# Fitting an antibody to a charged face of a bacterial nucleotidyltransferase

A surface rich in glutamate, lysine and arginine is hard to grip, because its charges are already well served by water. This site on a bacterial nucleotidyltransferase mixes such residues with a few nonpolar ones, across a helix and its neighbouring loops and strand. An antibody has to make up for the water it displaces there. All structures and outcomes here come from computation, with nothing measured at the bench.

Target: MIHAGNNMTELTESKLVEITERLVHALHPKQVVLFGSHAWGQPHKDSDADLLVIVEKEGEPGYRLAQQAYRALYGVRYPCDVIVHTAEEVERAKQVKTSLLRRIVEQGRVLYG

Starting antibody Fv: VH: QVQLVQSGAEVKKPGSSVKVSCKASGGTLNEYGIGWVRQAPGQGLEWMGVIFRTVRYTDYPQRFQGRVTITADESTATAYMELRSLRSDDTAVYYCARIDFLPEGGSVPLYWGQGTLVTVSS VL: DIQMTQSPSSLSASVGDRVTITCRASDMDDNDLNWYQHKPGEAPKLLIYSASTLQTGVPSRFSGSGSGTDFTLTINNLQPEDFATYYCQQGDPTPWSFGGGTKVEIK

Predicted complex (target, then binder):
């Protein structure tokens, strides 16, 4: 992620729509969830948009899904940090009170799904 | 190849409503936004609003808030724009457009319908 | 809502001329700016997106530049088919808006 020149971009609702649509088109996920400072904290101008993409099927290795997610976001004019997990992985993680995935599902903002 | 085909011309009385349809014939609407633009005689292009159905997002310019409703039906690949409480200055050609997200960024109305003339007169 | 101020509203030019059209946004939402050509009886045609990226199939005599709130469309070596009305359009945030248009007429 690079902040060139005087380009100052706010994370607007329409930017979230663009991010979400690109991820949905590329991965056909069950859900997309915004987390981190933009969902439960105090964002600043350098804060990434933190996104969880929950997919239904396990046919591809996790690294390939992550590559697809970042490829889909190429050209988005906002810094994004994306993690991809299966629905099964998320359900297992919810059994652990301190897990990040549980916090995301419970306190994150659902953008799709 | 995507084609957007709009419903035919309409003549309406002031105070009534119009609902223009826009059908994608060669693609789908469920992965794209649909926008509506109009042009009154002698005037420039004017956005009326946009829908991104997959993420349940709509937005309208302030001047159309409360008068316009944009919807989409995935089963028929058809979007609709309804404009209520028609006035004579709503006489215009109404266009639908499919919104694509291009690789270098941004969202663009890339594919356009043929336009629908709506005439509002007493 | 972001307002787009486009100038001039019209201009007269001859084939072969270089013409320049400007667009100013009321806010600091730069580089998500598109340029369209619009001819009577036709749907608008995308020329430039993301301020400077040429759409596929558009002649290289068209170019776009600018950032921040100030943007320019340039047409070099104006051709007979280029007599049309041109619009800028900001693409982020919603709701989107067009500039007032610039009509390019034959001198």
């Amino acid at each position: 992620m690079i902040h060139a020149g005087n380009n100052m971009t706010e994370l607007t609702e329409s930017k979230l729509v663009e991010i979400t649509e690109r991820l949905v088109h590329a991965l056909h996920p069950k859900q997309v969830v915004l987390f981190g400072s933009h969902a439960w904290g105090q964002p600043h101008k350098d804060s990434d948009a933190d996104l969880l993409v929950i997919v239904e099927k396990e046919g591809e290795p996790g690294y390939r899904l992550a590559q697809q997610a970042y490829r889909a976001l190429y050209g988005v004019r906002y810094p994004c940090d994306v993690i991809v997990h299966t629905a099964e992985e998320v359900e297992r993680a919810k059994q652990v009170k301190t897990s990040l995935l549980r916090r995301i599902v419970e306190q994150g903002r659902v953008l799709y799904g | 190849q995507v084609q957007l085909v709009q419903s035919g011309a309409e003549v309406k009385k002031p105070g009534s409503s119009v609902k223009v349809s826009c059908k994608a014939s060669g693609g789908t609407l469920n992965e794209y936004g649909i926008g509506w633009v109009r042009q009154a005689p002698g005037q420039g292009l004017e956005w009326m609003g946009v829908i991104f159905r997959t993420v349940r997002y709509t937005d309208y310019p302030q001047r159309f808030q409360g008068r316009v409703t944009i919807t989409a039906d995935e089963s028929t690949a058809t979007a609709y724009m309804e404009l209520r409480s028609l006035r004579s200055d709503d006489t215009a050609v109404y266009y639908c457009a499919r919104i694509d997200f291009l690789p270098e960024g941004g969202s663009v109305p890339l594919y356009w319908g043929q336009g629908t003339l709506v005439t509002v007169s007493s | 809502d972001i307002q787009m101020t486009q100038s001039p509203s019209s201009l007269s030019a001859s084939v072969g001329d270089r013409v320049t059209i400007t667009c100013r946004a009321s806010d600091m939402d730069d580089n998500d700016l598109n340029w369209y050509q619009h001819k009577p009886g036709e749907a608008p045609k995308l020329l430039i997106y993301s301020a400077s990226t040429l759409q596929t199939g558009v002649p290289s005599r068209f170019s776009g530049s600018g950032s921040g709130t100030d943007f320019t469309l340039t047409i070099n070596n104006l051709q007979p088919e280029d007599f049309a009305t041109y619009y800028c359009q900001q693409g982020d945030p919603t709701p989107w808006s067009f500039g007032g248009g610039t009509k390019v007429e034959i001198k």

H: and L: mark the antibody's heavy and light chains, and unprefixed residues belong to the target. Numbering is sequential along each chain. Each mutant is built from, and compared with, the best design so far, called the working design.

## 1. What follows from H:Phe52 to Leu, H:Pro103 to Arg, H:Glu104 to Asp and H:Gly105 to Phe?

The mutant comes out far behind in the prediction and is dropped. In the working design, H:Phe52 rests against Val17 and Glu21, the H:Glu104 backbone hydrogen-bonds to Arg77, and H:Pro103 and H:Gly105 graze Gly75. The mutant cannot be placed reliably on the target, so its contacts are unknown and no single replacement can be blamed.

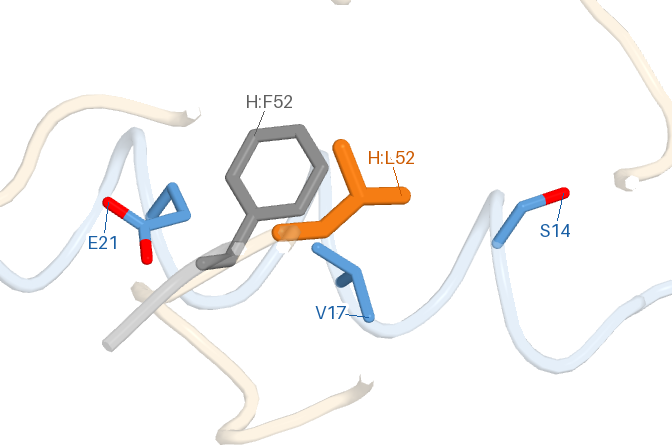
H:Phe52 to Leu near Ser14, Val17 and Glu21, with the mutant overlaid on the earlier pose, the old side chain gray, the new one orange and target residues blue. Here and below, any dashes link polar atoms that lie close in one sampled model; some don't hold up in repeat predictions, and the text doesn't count them.

## 2. How do H:Thr54 to Ser and L:Ser50 to Thr fare?

The prediction hardly moves, and the working design stays. H:Ser54, in CDR-H2, keeps the threonine's contact with Tyr112 and adds a hydrogen bond to Glu21, which may merely replace one to water. In CDR-L2, either residue only brushes Arg77.

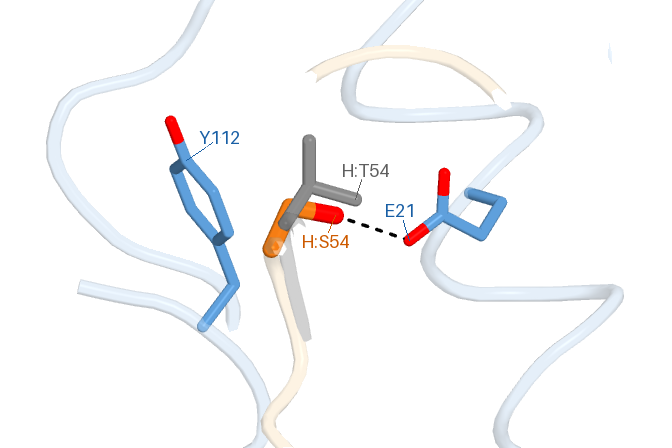
H:Thr54 to Ser, beside Glu21 and Tyr112.

## 3. What about H:Thr54 to Val with H:Tyr57 to Phe?

This pair is expected to help and is carried forward. Each replacement removes a hydroxyl from CDR-H2 while preserving the packing: H:Val54 against Tyr112, H:Phe57 against Glu13 and Val17. Less polar groups may be cheaper to bury, though neither is tested alone.

Elsewhere, H:Phe101 trades Arg22 for Val17, and H:Gly105 gains a backbone hydrogen bond with Gly75. L:Thr94 stops packing against Ser14, and L:Asp29 nears the similarly charged Glu10.

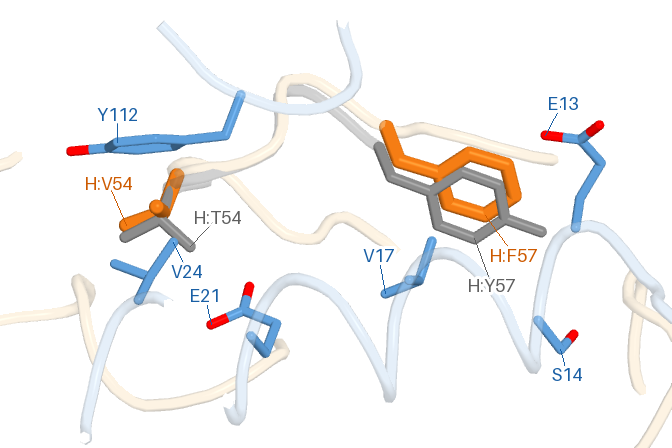
H:Thr54 to Val and H:Tyr57 to Phe, among Glu13, Val17, Glu21 and Tyr112.

## 4. What does H:Glu31 to Tyr do?

It comes out ahead in the prediction and joins the working design. The CDR-H1 glutamate lies against His25 and hydrogen-bonds to it through the backbone. Tyrosine gives up that bond but covers both Val24 and His25, suggesting that the broader nonpolar contact outweighs the loss.

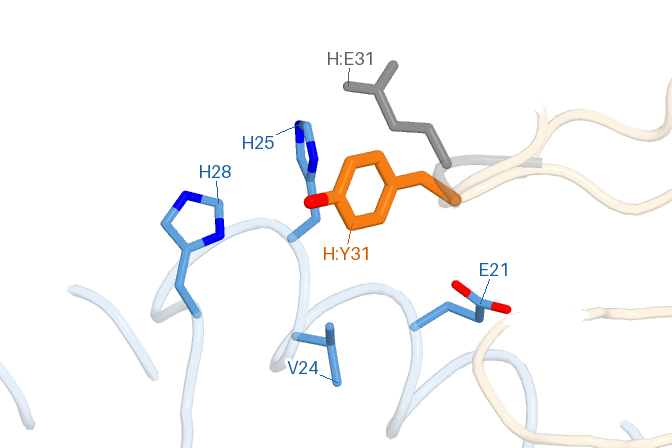
H:Glu31 to Tyr, with Glu21, Val24, His25 and His28.

## 5. What comes of H:Tyr31 to Glu, H:Tyr32 to Arg, H:Leu102 to Pro and L:Asp92 to Tyr?

Together they are expected to help, and all four are kept. H:Glu31 recovers its backbone bond to His25 at the cost of the tyrosine's packing. H:Arg32 lies against His25 and hydrogen-bonds to it, where H:Tyr32 has no lasting contact. H:Pro102 retains the leucine's backbone bond to Arg22.

In CDR-L3, L:Tyr92 gives up the aspartate's salt bridge to Lys15 and hydrogen bond to Ser14, keeps the bond to Thr12, and lies across all three. The pose also shifts: H:Phe101 regains Arg22, and the Gly75 bond passes from H:Gly105 to H:Pro103. This mutant alone cannot divide the credit.

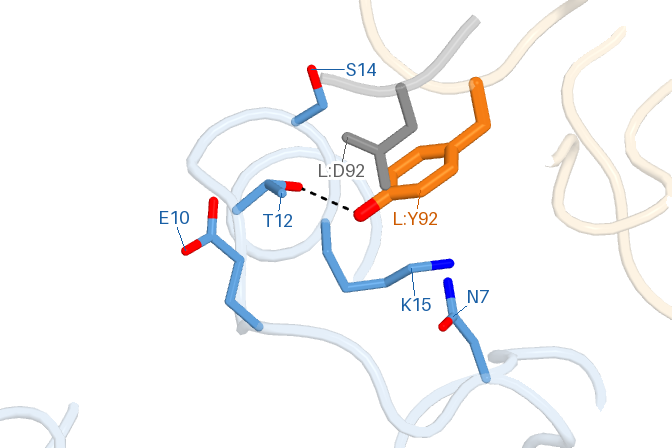
L:Asp92 to Tyr, near Thr12, Ser14 and Lys15.

## 6. Where do H:Pro103 to Val, H:Gly105 to Gln, L:Asp30 to Glu and L:Tyr92 to Asn lead?

They are expected to hurt badly and are discarded. At stake are H:Pro103's backbone bond with Gly75, H:Gly105's light touch on Arg22 and Gly75, L:Asp30's contacts with Lys15 and Arg77, and L:Tyr92's packing. No dependable pose emerges to show what survives. As in mutant 1, CDR-H3 loses a proline and a glycine that may set its shape, but the other replacements could also be responsible.

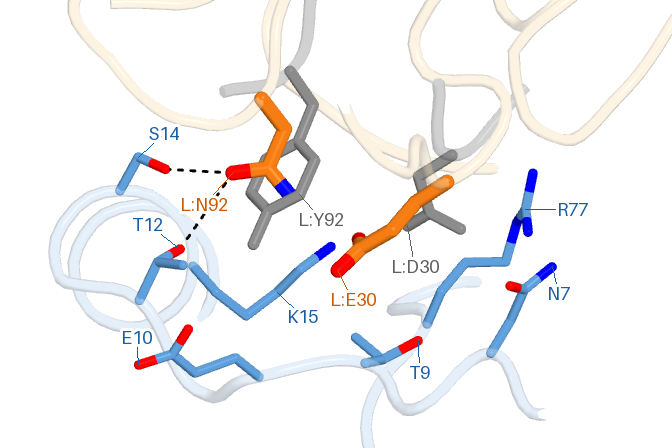
L:Tyr92 to Asn and L:Asp30 to Glu, with Thr12, Ser14, Lys15 and Arg77.

## 7. How does L:Thr94 to Tyr turn out?

The tyrosine comes out ahead in the prediction and is adopted. This CDR-L3 position keeps its backbone hydrogen bond to Ser14, while the threonine's side-chain bond gives way to packing against that serine. Covering Ser14 seems worth more than the extra bond, even though L:Tyr92 loses its packing against Thr12.

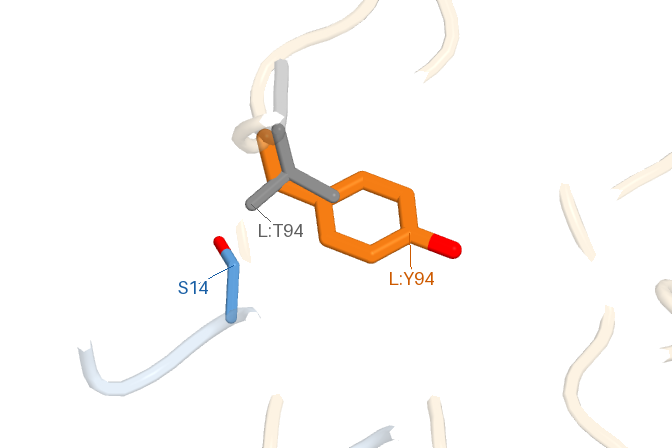
L:Thr94 to Tyr, next to Ser14.

## 8. What happens with H:Phe57 to Leu and L:Met28 to Ser?

The prediction puts this mutant far behind, so it is set aside. H:Phe57 sits against Val17, which leucine scarcely reaches, and new contacts elsewhere with Thr12, Val17 and Val24 do not compensate. Losing the ring is a plausible cause. Neither L:Met28 nor L:Ser28 holds a steady target contact, but an effect on the shape of CDR-L1 remains possible.

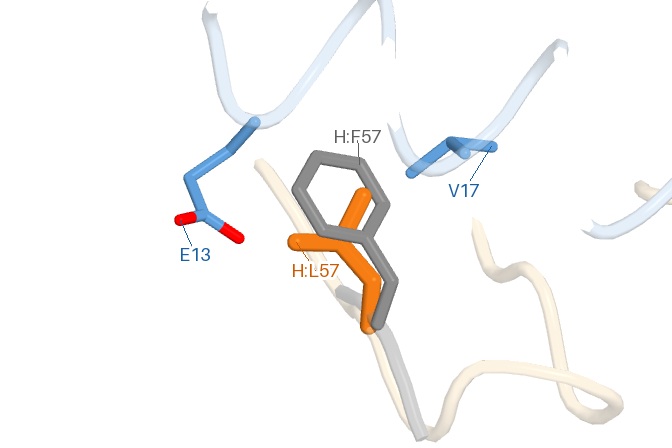
H:Phe57 to Leu, beside Glu13 and Val17.

## 9. What is the effect of L:Tyr94 to Lys?

It is expected to hurt greatly, and the tyrosine stays. Lysine loses both the packing and the backbone bond at Ser14 and finds no stable partner. L:Pro93 picks up a backbone bond to Ser14, but L:Tyr92 loses its bond to Thr12. A flexible, charged chain apparently seats this loop less well than the ring does.

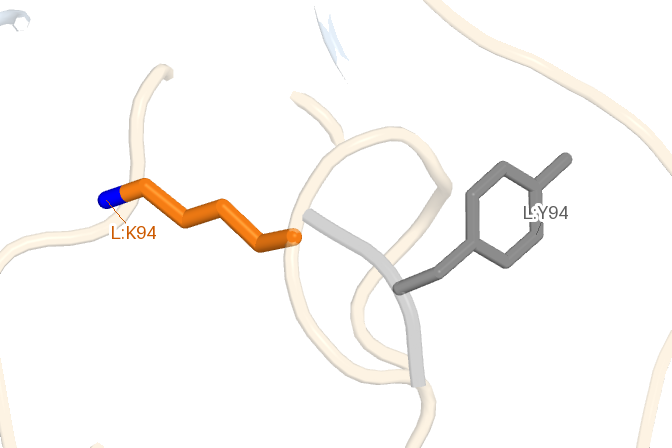
L:Tyr94 to Lys, with the earlier binder overlaid on the new pose and no target residue near enough to draw.

## 10. Does L:Asn31 to Asp change anything?

The mutant comes out about level in the prediction and is not kept. The CDR-L1 asparagine only skims Arg77, whereas aspartate forms a salt bridge with it. Water may screen this pairing enough to leave little net gain.

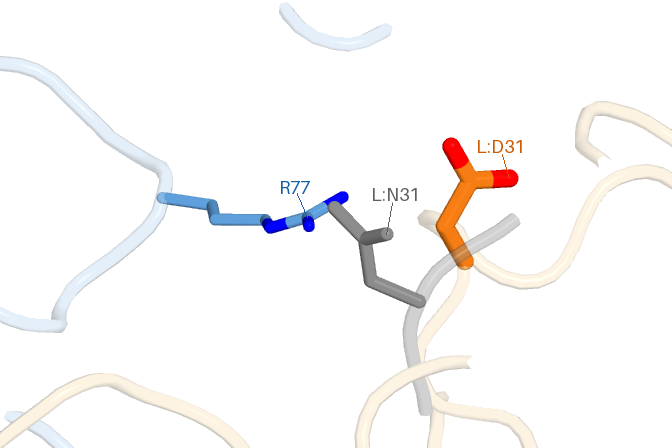
L:Asn31 to Asp, near Arg77.

## 11. How does H:Pro102 to Glu compare?

Glutamate comes out behind in the prediction, so proline remains. Both make the backbone hydrogen bond to Arg22, but the mutant loses another, from H:Gly106 to the same arginine, and gains no salt bridge. Proline's rigidity may help hold CDR-H3 in a shape that allows both bonds.

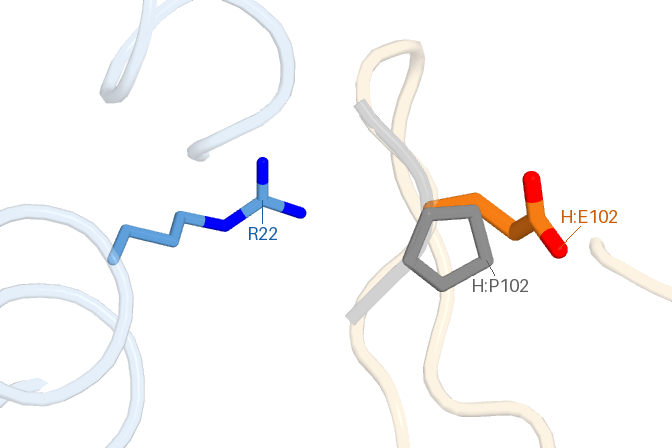
H:Pro102 to Glu, beside Arg22.

## 12. What results from L:Asp30 to Glu?

Little difference is expected, and the working design stands. The aspartate at this stage forms a salt bridge with Arg77. The longer glutamate bridges to Lys15 instead while resting against Arg77, apparently an even exchange.

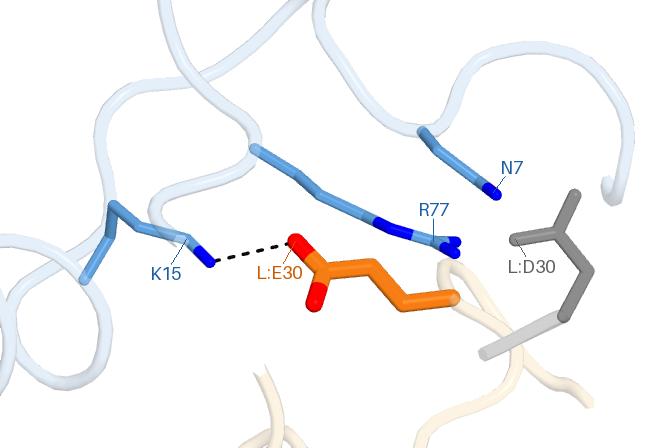
L:Asp30 to Glu, with Asn7, Lys15 and Arg77.

## 13. And L:Asn31 to Arg?

It is expected neither to help nor to hurt appreciably, and is left out. Arginine turns a glancing contact with Arg77 into packing, but brings two positive charges together. With neutral, acidic and basic residues faring alike, charge seems to matter little here.

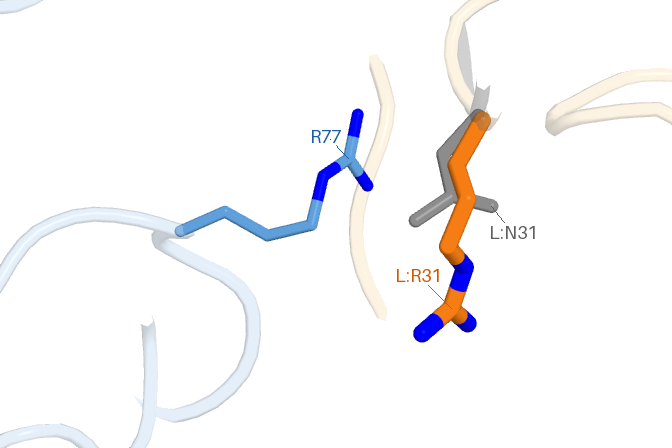
L:Asn31 to Arg, next to Arg77.

## 14. What does L:Asp32 to Tyr bring?

The prediction is much the same, so aspartate is retained. Where the aspartate just grazes Arg77, tyrosine reaches Glu18, lying against it and forming a hydrogen bond. The cost of taking water from that carboxylate may cancel the benefit.

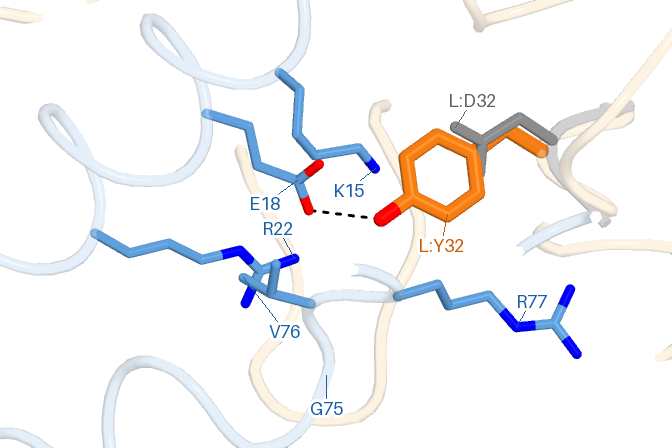
L:Asp32 to Tyr, among Lys15, Glu18, Arg22 and Arg77.

## 15. How do H:Arg32 to Tyr and L:Tyr92 to Asp play out?

Restoring these starting residues is expected to hurt, and neither is adopted. H:Tyr32 rests against His25, as the arginine does. L:Asp92 keeps the Thr12 bond and Ser14 packing, adds a bond to Ser14, and swaps packing against Lys15 for a salt bridge. Elsewhere, H:Val54 reaches Val24 and H:Gly106 loses its bond to Arg22. The two replacements cannot be separated here.

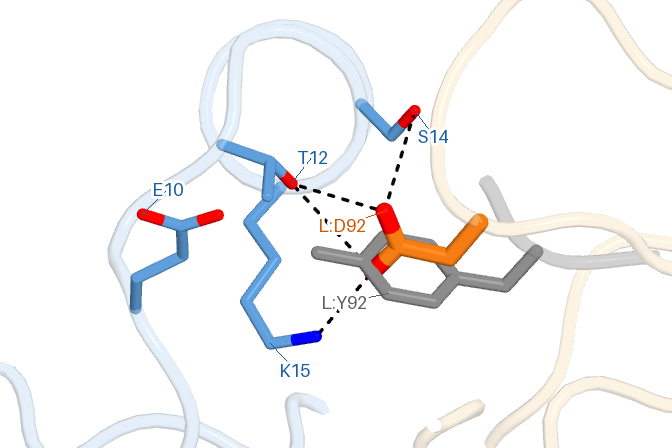
L:Tyr92 to Asp, with Glu10, Thr12, Ser14 and Lys15.

## 16. What does L:Tyr92 to Asp do alone?

It comes out behind in the prediction, leaving the working design unchanged. Aspartate again gains the Ser14 bond and Lys15 salt bridge, while the packing against Lys15 and the H:Gly106 bond to Arg22 disappear. This isolates a preference for tyrosine, perhaps because its ring covers more surface and indirectly helps position CDR-H3.

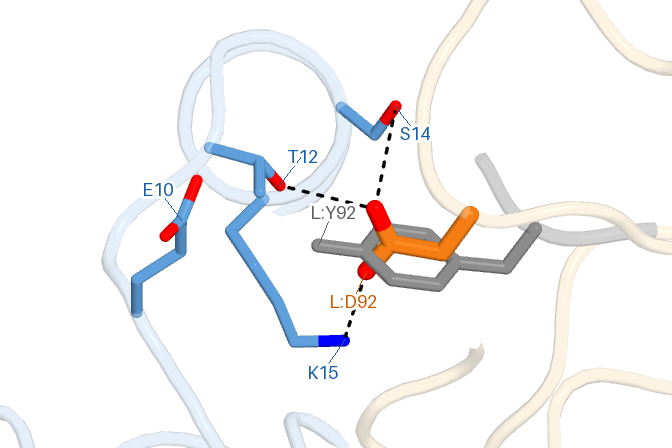
L:Tyr92 to Asp alone, near Glu10, Thr12, Ser14 and Lys15.

## What does this target want from a binder?

The best design overall is mutant 7, which comes out far ahead of the start in the prediction and has a confidently modelled interface. It carries H:Tyr32 to Arg, H:Thr54 to Val, H:Tyr57 to Phe, H:Leu102 to Pro, L:Asp92 to Tyr and L:Thr94 to Tyr.

Final antibody Fv: VH: QVQLVQSGAEVKKPGSSVKVSCKASGGTLNERGIGWVRQAPGQGLEWMGVIFRVVRFTDYPQRFQGRVTITADESTATAYMELRSLRSDDTAVYYCARIDFPPEGGSVPLYWGQGTLVTVSS VL: DIQMTQSPSSLSASVGDRVTITCRASDMDDNDLNWYQHKPGEAPKLLIYSASTLQTGVPSRFSGSGSGTDFTLTINNLQPEDFATYYCQQGYPYPWSFGGGTKVEIK

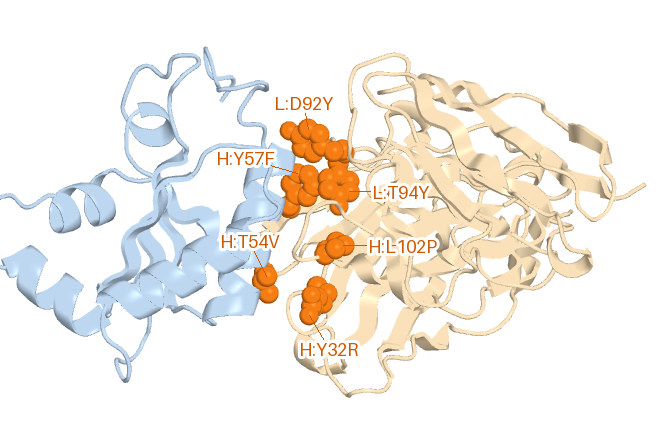
The final complex, with the target pale blue, the binder pale orange and side chains that differ from the start as orange spheres.

Despite the site's charges, the predictions favor aromatic and nonpolar cover. The clearest cases are L:Tyr92 over Ser14 and Lys15, with its bond to Thr12, and L:Tyr94 against Ser14. In CDR-H2, H:Phe52, H:Val55 and H:Phe57 gather around Val17 while H:Val54 meets Tyr112, though none is tested singly. H:Phe101 spans Glu18, Glu21 and Arg22. H:Glu31 and H:Arg32 meet His25, but neither is shown to be necessary, and H:Tyr31 is preferred when tested alone.

The predictions also favor a CDR-H3 that keeps its prolines and glycines and offers backbone hydrogen bonds to Arg22 and Gly75. CDR-L1 is more tolerant, with either acidic residue serving at L:30, near Lys15 and Arg77. They weigh against aspartate at L:92, lysine at L:94 and glutamate at H:102, and, less certainly, against shrinking the CDR-H2 rings or replacing H:Pro103 and H:Gly105. An added salt bridge or side-chain hydrogen bond is, by itself, no reason to expect tighter binding here.